A binder for this site on a CYTH domain-containing protein from Actinomycetes faced a problem of mixed chemistry. The target offered a strand edge for backbone hydrogen bonds and some aromatic side chains to cover, but set them among glutamates, arginines and lysines, which are costly to bury without a partner.

Target sequence: MGVEIERKFLLADSAWQQEVTHTLHLRQGFLSTDRERVVRVRLIDGESGFLTVKGRRVEHRRFEFEYPIPGDDAAFMLDHLCIQPVIAKRRHVLGGRTPGEWIVDEFEAENEGLIVCEVEYQEGDTFELPAWMGEDVSYDDRYANSSLQRTPFTTW

Starting binder, a minibinder of 82 residues: RHIDSPLSPAEIVAAIERFEEQAEAQFAERRAAAGGGDPVVVKQTLRFRTEDGTEVTLTLYFASDPDYDFDDDDFDFDFFRQ

Folding the sequences together gives this model.
């Protein structure tokens, strides 16, 4: 079982669009932002709902549980129960790059104009940085989804 | 890691405990290898089903940097695999 590494980048240009294999529409929001018990709802393509519960950090570790839930329940929660505004984005899945899993999130609504590339790969893997890749923002809290919910990109 | 067979409540507890032990061992090994250099983050995922068919994805994070913020992690590429 290998160690997964996740990084987040801004885009230098639009050439990544040629690499898109498919696009998902994501809506997500929080029922709780209490650090002892974060509860997130996500709905993919208006059909697949997910409920995620995240515990507090204890020393070096943190648990995260995720459950599929009915899509209609997720939609109701996002519309009526989650803290507003919820995050809406198109997630473009990229193909043809190895190793790793590559996506580009194109944000909507209150975060309109923000586009972020995310890469997940195994430790020890190497990959060529695309020419279209921009600034590494992996550790910039402003780009976190919970931060974008509270302080949307359009207000920066 | 994926466990194909449905798990009873007792089996779930045991599976989580073994999973945590394995992830913690990997974190300790990685932390020792880094020698106080780069920050270390270990992310490990376990998937299983309950006896009544509920699918569960459990993710464990370990981080050497005390300021690393797990609360905003939105990376979940597993939804995009078929």
């Amino acid at each position: 079982m290998g160690v997964e590494i996740e990084r987040k980048f801004l885009l230098a240009d639009s050439a990544w669009q040629q690499e898109v294999t498919h696009t998902l529409h994501l809506r997500q929001g929080f029922l709780s932002t209490d650090r002892e018990r974060v509860v997130r709802v996500r709905l993919i393509d208006g059909e697949s709902g997910f409920l995620t519960v995240k515990g507090r950090r204890v020393e070096h570790r943190r648990f995260e549980f995720e459950y599929p839930i009915p899509g209609d329940d997720a939609a109701f929660m996002l519309d009526h129960l989650c803290i507003q505004p919820v995050i809406a984005k198109r997630r473009h899945v990229l193909g043809g790059r190895t190793p790793g899993e590559w996506i580009v999130d194109e944000f909507e609504a209150e975060n309109e104009g923000l586009i972020v590339c995310e890469v997940e790969y195994q430790e020890g893997d190497t990959f060529e940085l695309p020419a279209w890749m921009g600034e590494d923002v992996s550790y910039d809290d402003r780009y976190a989804n919970s931060s974008l919910q509270r302080t949307p990109f359009t207000t920066w | 890691r994926h466990i194909d067979s449905p798990l009873s409540p007792a089996e779930i507890v045991a599976a989580i405990e073994r999973f945590e032990e394995q992830a913690e061992a990997q974190f300790a090994e990685r932390r020792a290898a880094a020698g106080g250099g780069d920050p270390v983050v270990v992310k490990q995922t376990l998937r299983f089903r309950t006896e009544d068919g509920t699918e569960v994805t459990l993710t464990l994070y370990f981080a050497s940097d005390p300021d690393y913020d797990f609360d905003d992690d939105d990376f979940d590429f597993d939804f995009f695999r078929q």

Every structure and binding effect described here was computed, and none was measured.

At the start, the binder's second strand paired with target residues 60 to 66. Its first helix lay by target R61, F63 and the N-terminus, and its long tail crossed the charged surface.

When F75S, D78V and F79Y were modeled, the complex was essentially unaffected. In the tail, S75 traded the ring's contact with target E118 for a hydrogen bond to target E6. Y79 left target I44 and F50, and position 78 had no steady partner either way. The starting design remained the current lead.

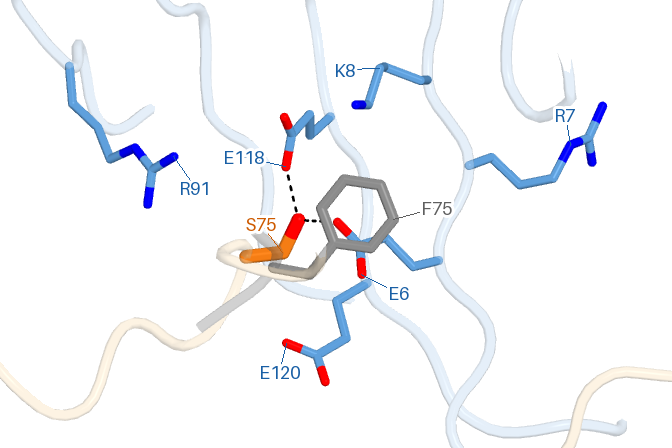
F75S near target E6 and E118, with the old side chain gray, the new one orange and target residues blue. Dashes in these pictures mark polar contacts in a single prediction; a bond that most other predictions lack is treated as absent in the text.

Here V42Q, Y61L and D72L raised predicted binding greatly. Q42, on the first strand, still touched target V3. L61 kept the second strand's backbone bond to target R62 and added contact with target E64. In the tail, L72 moved from target A144 to Y139 and D141, plausibly benefiting from replacing an acid with hydrocarbon beside a ring and another acid. All three were carried into the current lead.

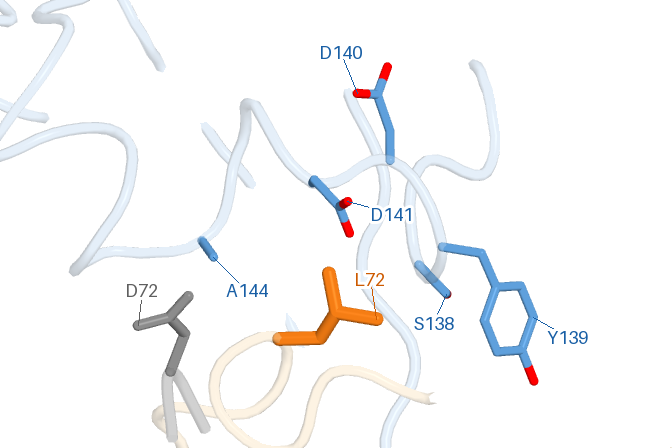
D72L with target Y139, D141 and A144.

Binding under F27L, E55R and F75V was predicted to be severely impaired. Helix residue L27 lost target H60, and V75 lost target E118. R55 formed a salt bridge with target E66, but the pose shifted and the strand pairing slipped, so the bridge came with a rearranged interface.

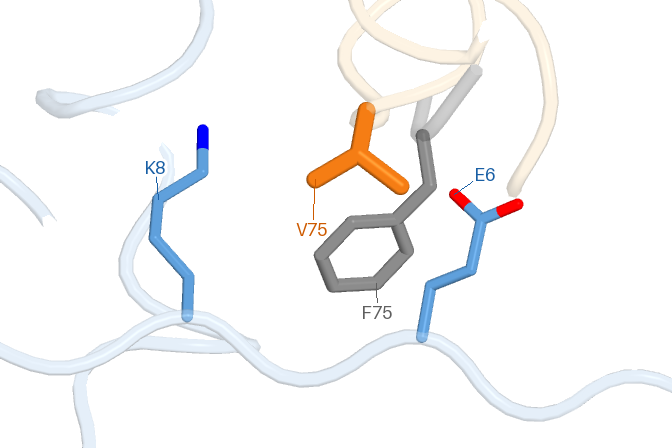
F75V with target E6 and K8.

When R1Y, D74L and F75N were modeled, the complex was strongly destabilized. Position 1 had no steady partner before or after. Leucine could not replace D74's salt bridge to target R40 or hydrogen bond to target N145, and N75 only grazed its neighbors, suggesting a loosened tail.

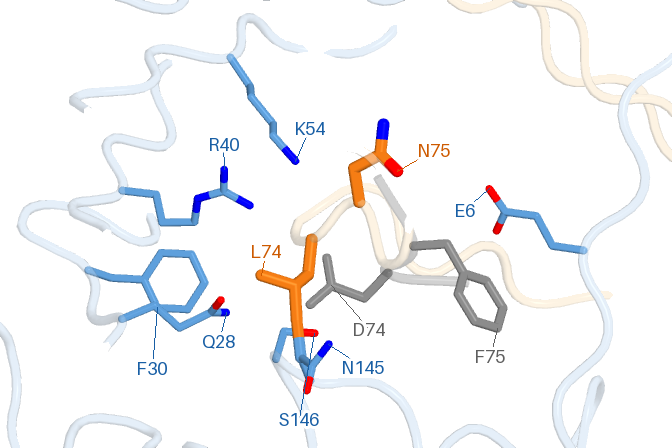
D74L and F75N with target E6, R40, K54 and N145.

Here F27L, L72T and F77I lowered predicted binding sharply. The variant could not be placed reliably, leaving its contacts unknown. The original residues had covered target H60, Y139 and the patch around I103, respectively; shrinking all three may have removed too much surface.

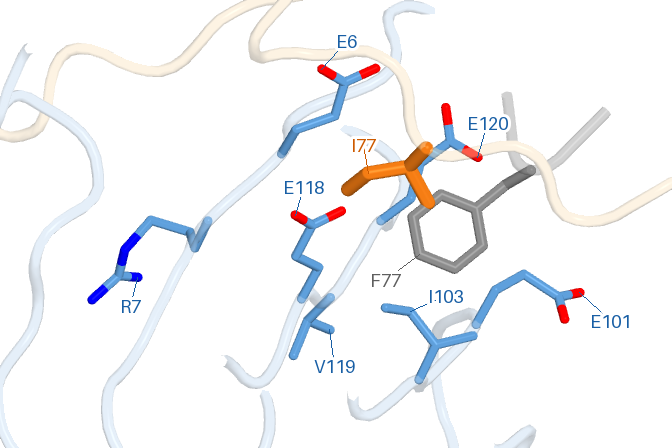
F77I with target E101, I103 and E120.

Binding under R30N, E55T and R81H was predicted to be impaired. Short, neutral N30 lost the helix's salt bridge to target E123 and hardly reached target V3, the likeliest cost. T55 still met target P68, and position 81 remained without a steady partner.

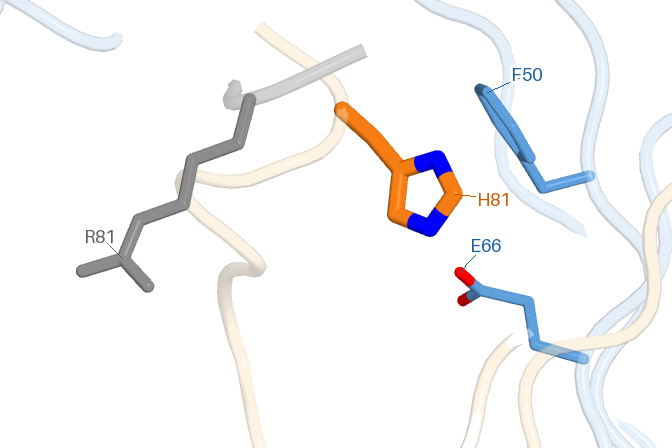
R81H with target F50 and E66.

When L58Y, T59A and L61M were modeled, the complex was greatly destabilized. The binder's second strand slid two residues: position 59 bonded to target R62 instead of E64, and position 61 to target H60 instead of R62. Y58 left target F65 for R61, perhaps being too bulky for leucine's place.

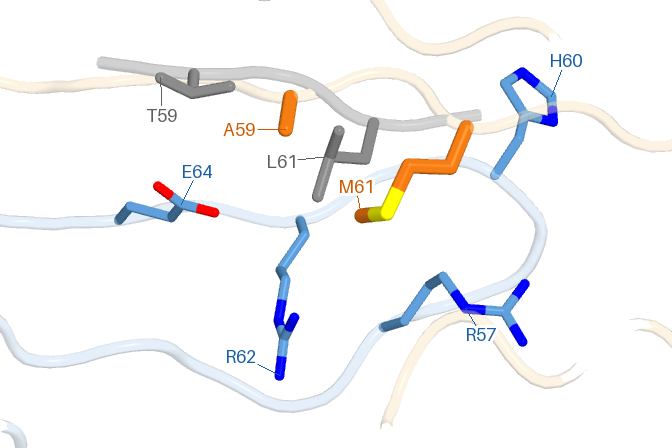
L61M and T59A with target H60, R62 and E64.

Here L58V, F75S and F79Y raised predicted binding. Valine, which suits strands, kept contact with target F63 and F65. S75 gave up target E118 but bonded to target E6 through its backbone, while Y79, previously almost detached, settled against target I44, F50 and E66. The two tail mutations had brought no gain alongside D78V earlier, so context apparently mattered. This variant became the current lead.

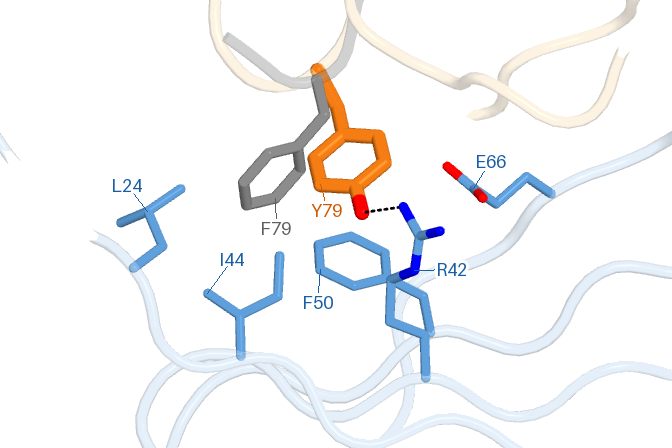
F79Y with target I44, F50 and E66.

Binding under F62S, D71H and L72T was predicted to be badly impaired. Strand residue S62 touched target H60 instead of R61, H71 lost the salt bridge to target R62, and T72 no longer reached target Y139. Both charge pairing and nonpolar cover were reduced, and either could have mattered.

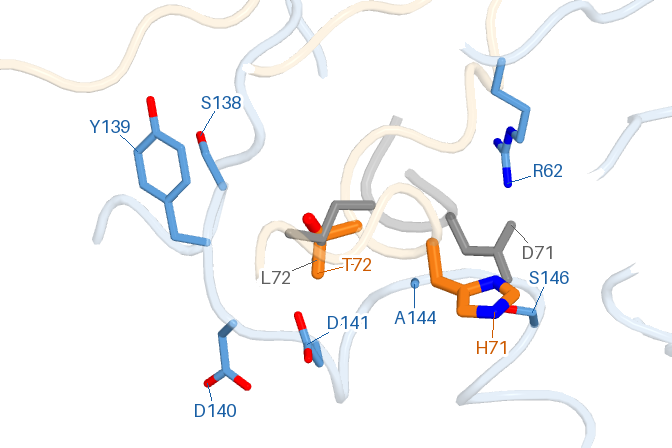
L72T and D71H with target R62, Y139 and D141.

When E20P, E24L and L72M were modeled, the complex was severely destabilized, with no trustworthy placement. E20 had paired with target R61, E24 had only brushed it, and L72 had covered target Y139. Proline removed that pairing charge and might also have distorted the helix.

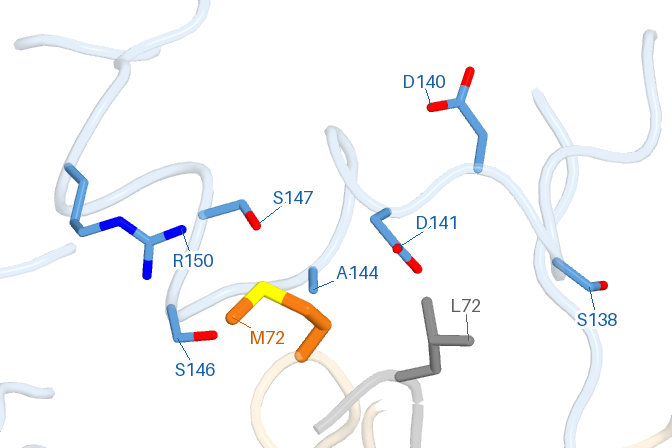
L72M with target D141 and A144.

Here E20A, Q26I and D65E lowered predicted binding steeply. A20 still touched target F63 but could not pair with target R61, and I26 replaced a hydrogen bond to the target M1 backbone with nonpolar contact. E65 kept its backbone bond to target R57, so suspicion fell on the helix's lost polar links.

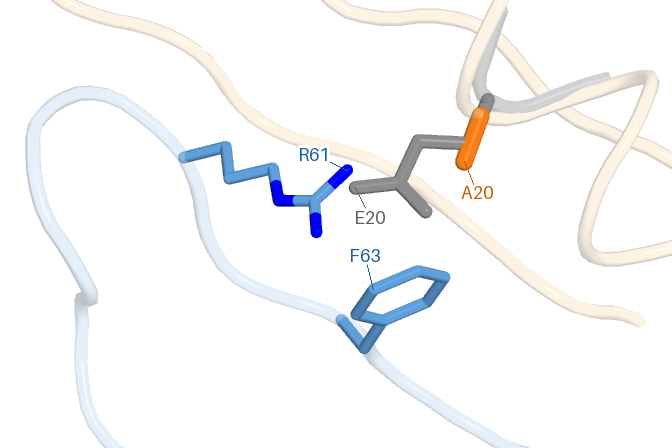
E20A with target R61 and F63.

Binding under L61Y, F62L and S75F was predicted to be heavily impaired. Y61 added a hydrogen bond to target E64, L62 touched target H60 as well as R61, and F75 reached target E120 but lost the backbone bond to target E6. Binder Q26 and T45 also lost hydrogen bonds, hinting that local gains had disturbed the wider fit.

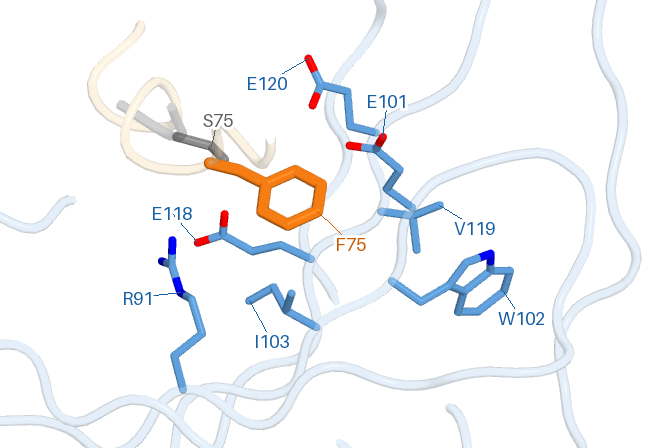
S75F with target I103, E118 and E120.

When R30Q, L61M and R81F were modeled, the complex was strongly destabilized. M61 kept its backbone pairing, but Q30 and F81 gave up salt bridges to target E123 and E101, respectively. The new ring's contact with target V93 and I103 apparently did not compensate.

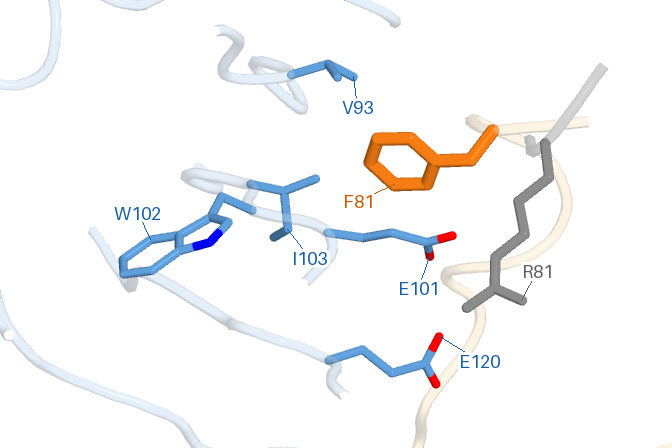
R81F with target V93, E101 and I103.

Here A23M, Q42E and Q44K lowered predicted binding greatly. M23 and E42 found no steady partners, the latter losing target V3. On the first strand, K44 left target M1 for a salt bridge with target E123, and the pose shifted. Charges may have been poorly suited to the target's nonpolar N-terminal side chains.

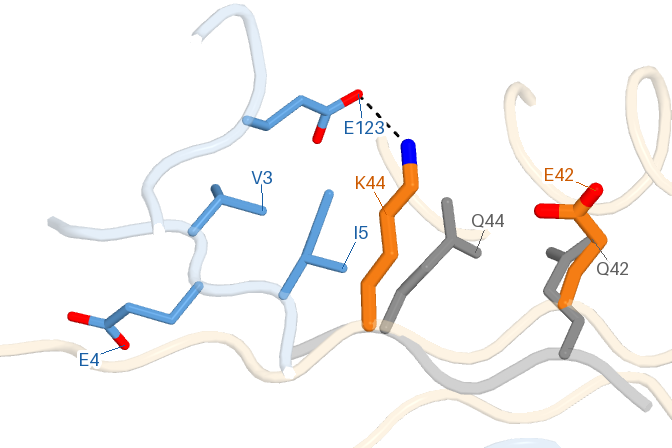
Q44K and Q42E with target V3, E4 and E123.

Binding under E20R, D65A and Y79F was predicted to be severely impaired, and no dependable pose emerged. Position 65 had bonded through its backbone, and Y79 had lain against target I44, F50 and E66. Arginine replaced the partner of target R61 with a like charge, a plausible but unconfirmed cause.

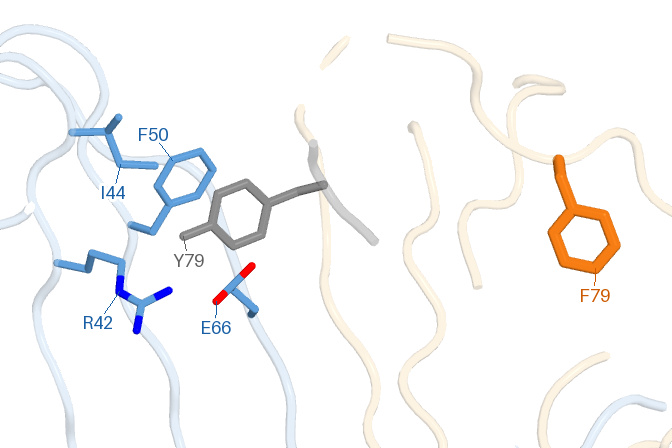
Y79F with target I44, F50 and E66.

When F70I, Y79F and R81M were modeled, the complex was destabilized. I70 preserved the ring's contacts with target R57, R61 and R62. F79 moved from the target I44 and F50 patch to target E101, whose salt bridge with position 81 was lost, suggesting a less favorable arrangement of the tail.

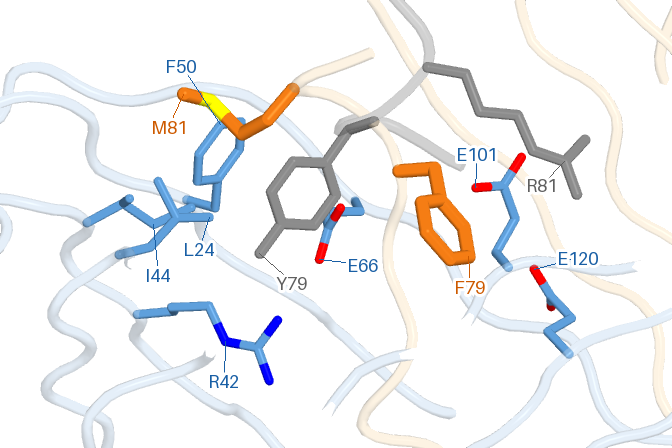
Y79F and R81M with target I44, F50 and E101.

Here E20D, D67E and D78F lowered predicted binding. D20 still paired with target R61 and touched target F63. Neither tail replacement had a steady partner, and F78 even removed a charge near several target glutamates. These contacts did not explain the decline.

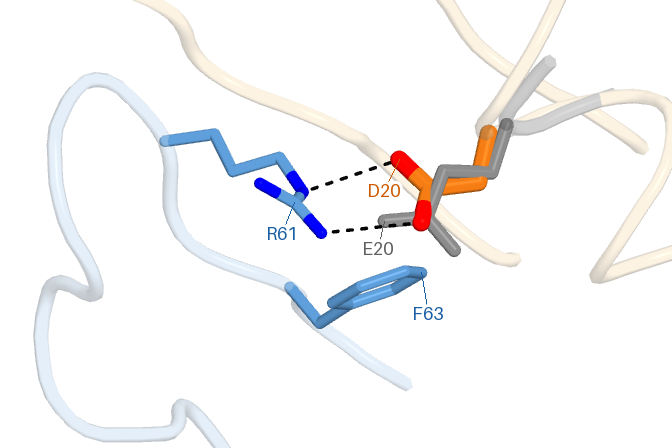
E20D with target R61 and F63.

Binding under Q26E, L61A and S75G was predicted to be impaired. E26 lost the hydrogen bond to target M1 and sat near target E123, probably meeting repulsion. A61 kept the strand pairing, while G75 lost its bond to target E6 and may have made the tail more flexible.

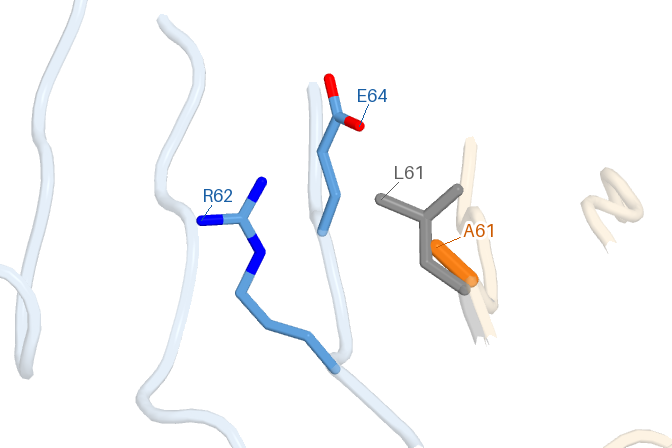
L61A with target R62 and E64.

When Q22E, Q44V and D69N were modeled, the complex was stabilized. Position 22 only skimmed target M1 either way, and V44 met target M1 and V3 with a wholly nonpolar side chain. N69 turned a like-charge encounter with target D141 into a hydrogen bond, an appealing explanation, though not tested alone. All three were kept.

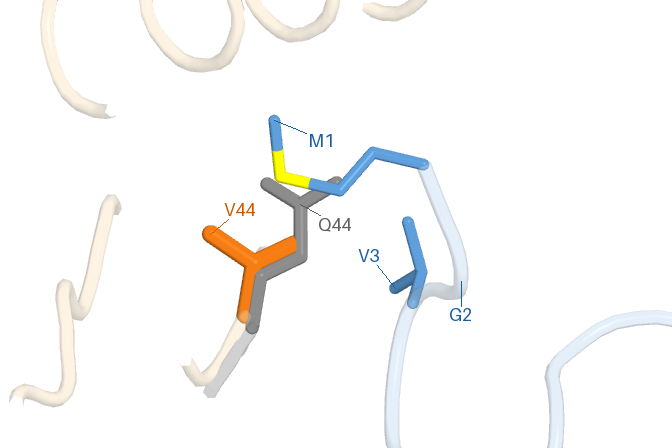
Q44V with target M1, G2 and V3.

That variant was the best overall, with a confidently predicted interface and far better computed binding than the start. It carried Q22E, V42Q, Q44V, L58V, Y61L, D69N, D72L, F75S and F79Y.

Final sequence: RHIDSPLSPAEIVAAIERFEEEAEAQFAERRAAAGGGDPVVQKVTLRFRTEDGTEVTVTLLFASDPDYNFDLDDSDFDYFRQ

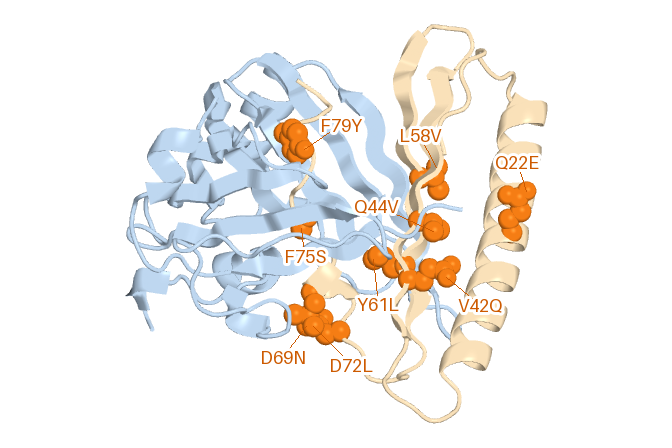
The final complex, with the target pale blue, the binder pale orange and side chains changed from the start as orange spheres.

Because mutations came in groups, individual preferences remained inferences. The predictions favored a binder strand paired in register through positions 57, 59, 61 and 63, with compact nonpolar residues at 58, over target F63 and F65, and at 44, over target M1 and V3. Leucine was preferred at 61. On the helix, they favored E20 against target R61, Q26 bonding to target M1, a ring at 27 against target H60, and R30 against target E123.

In the tail, they favored neutral N69 beside target D141, L72 over target Y139, acids at 71 and 74 facing target bases, small polar S75 by target E6, and aromatic F77 over target I103. Y79 was also preferred, although it had no steady contact in the final model. The predictions argued against breaking established salt bridges, placing acids beside target D141 or E123, and pursuing new contacts at the expense of the strand register.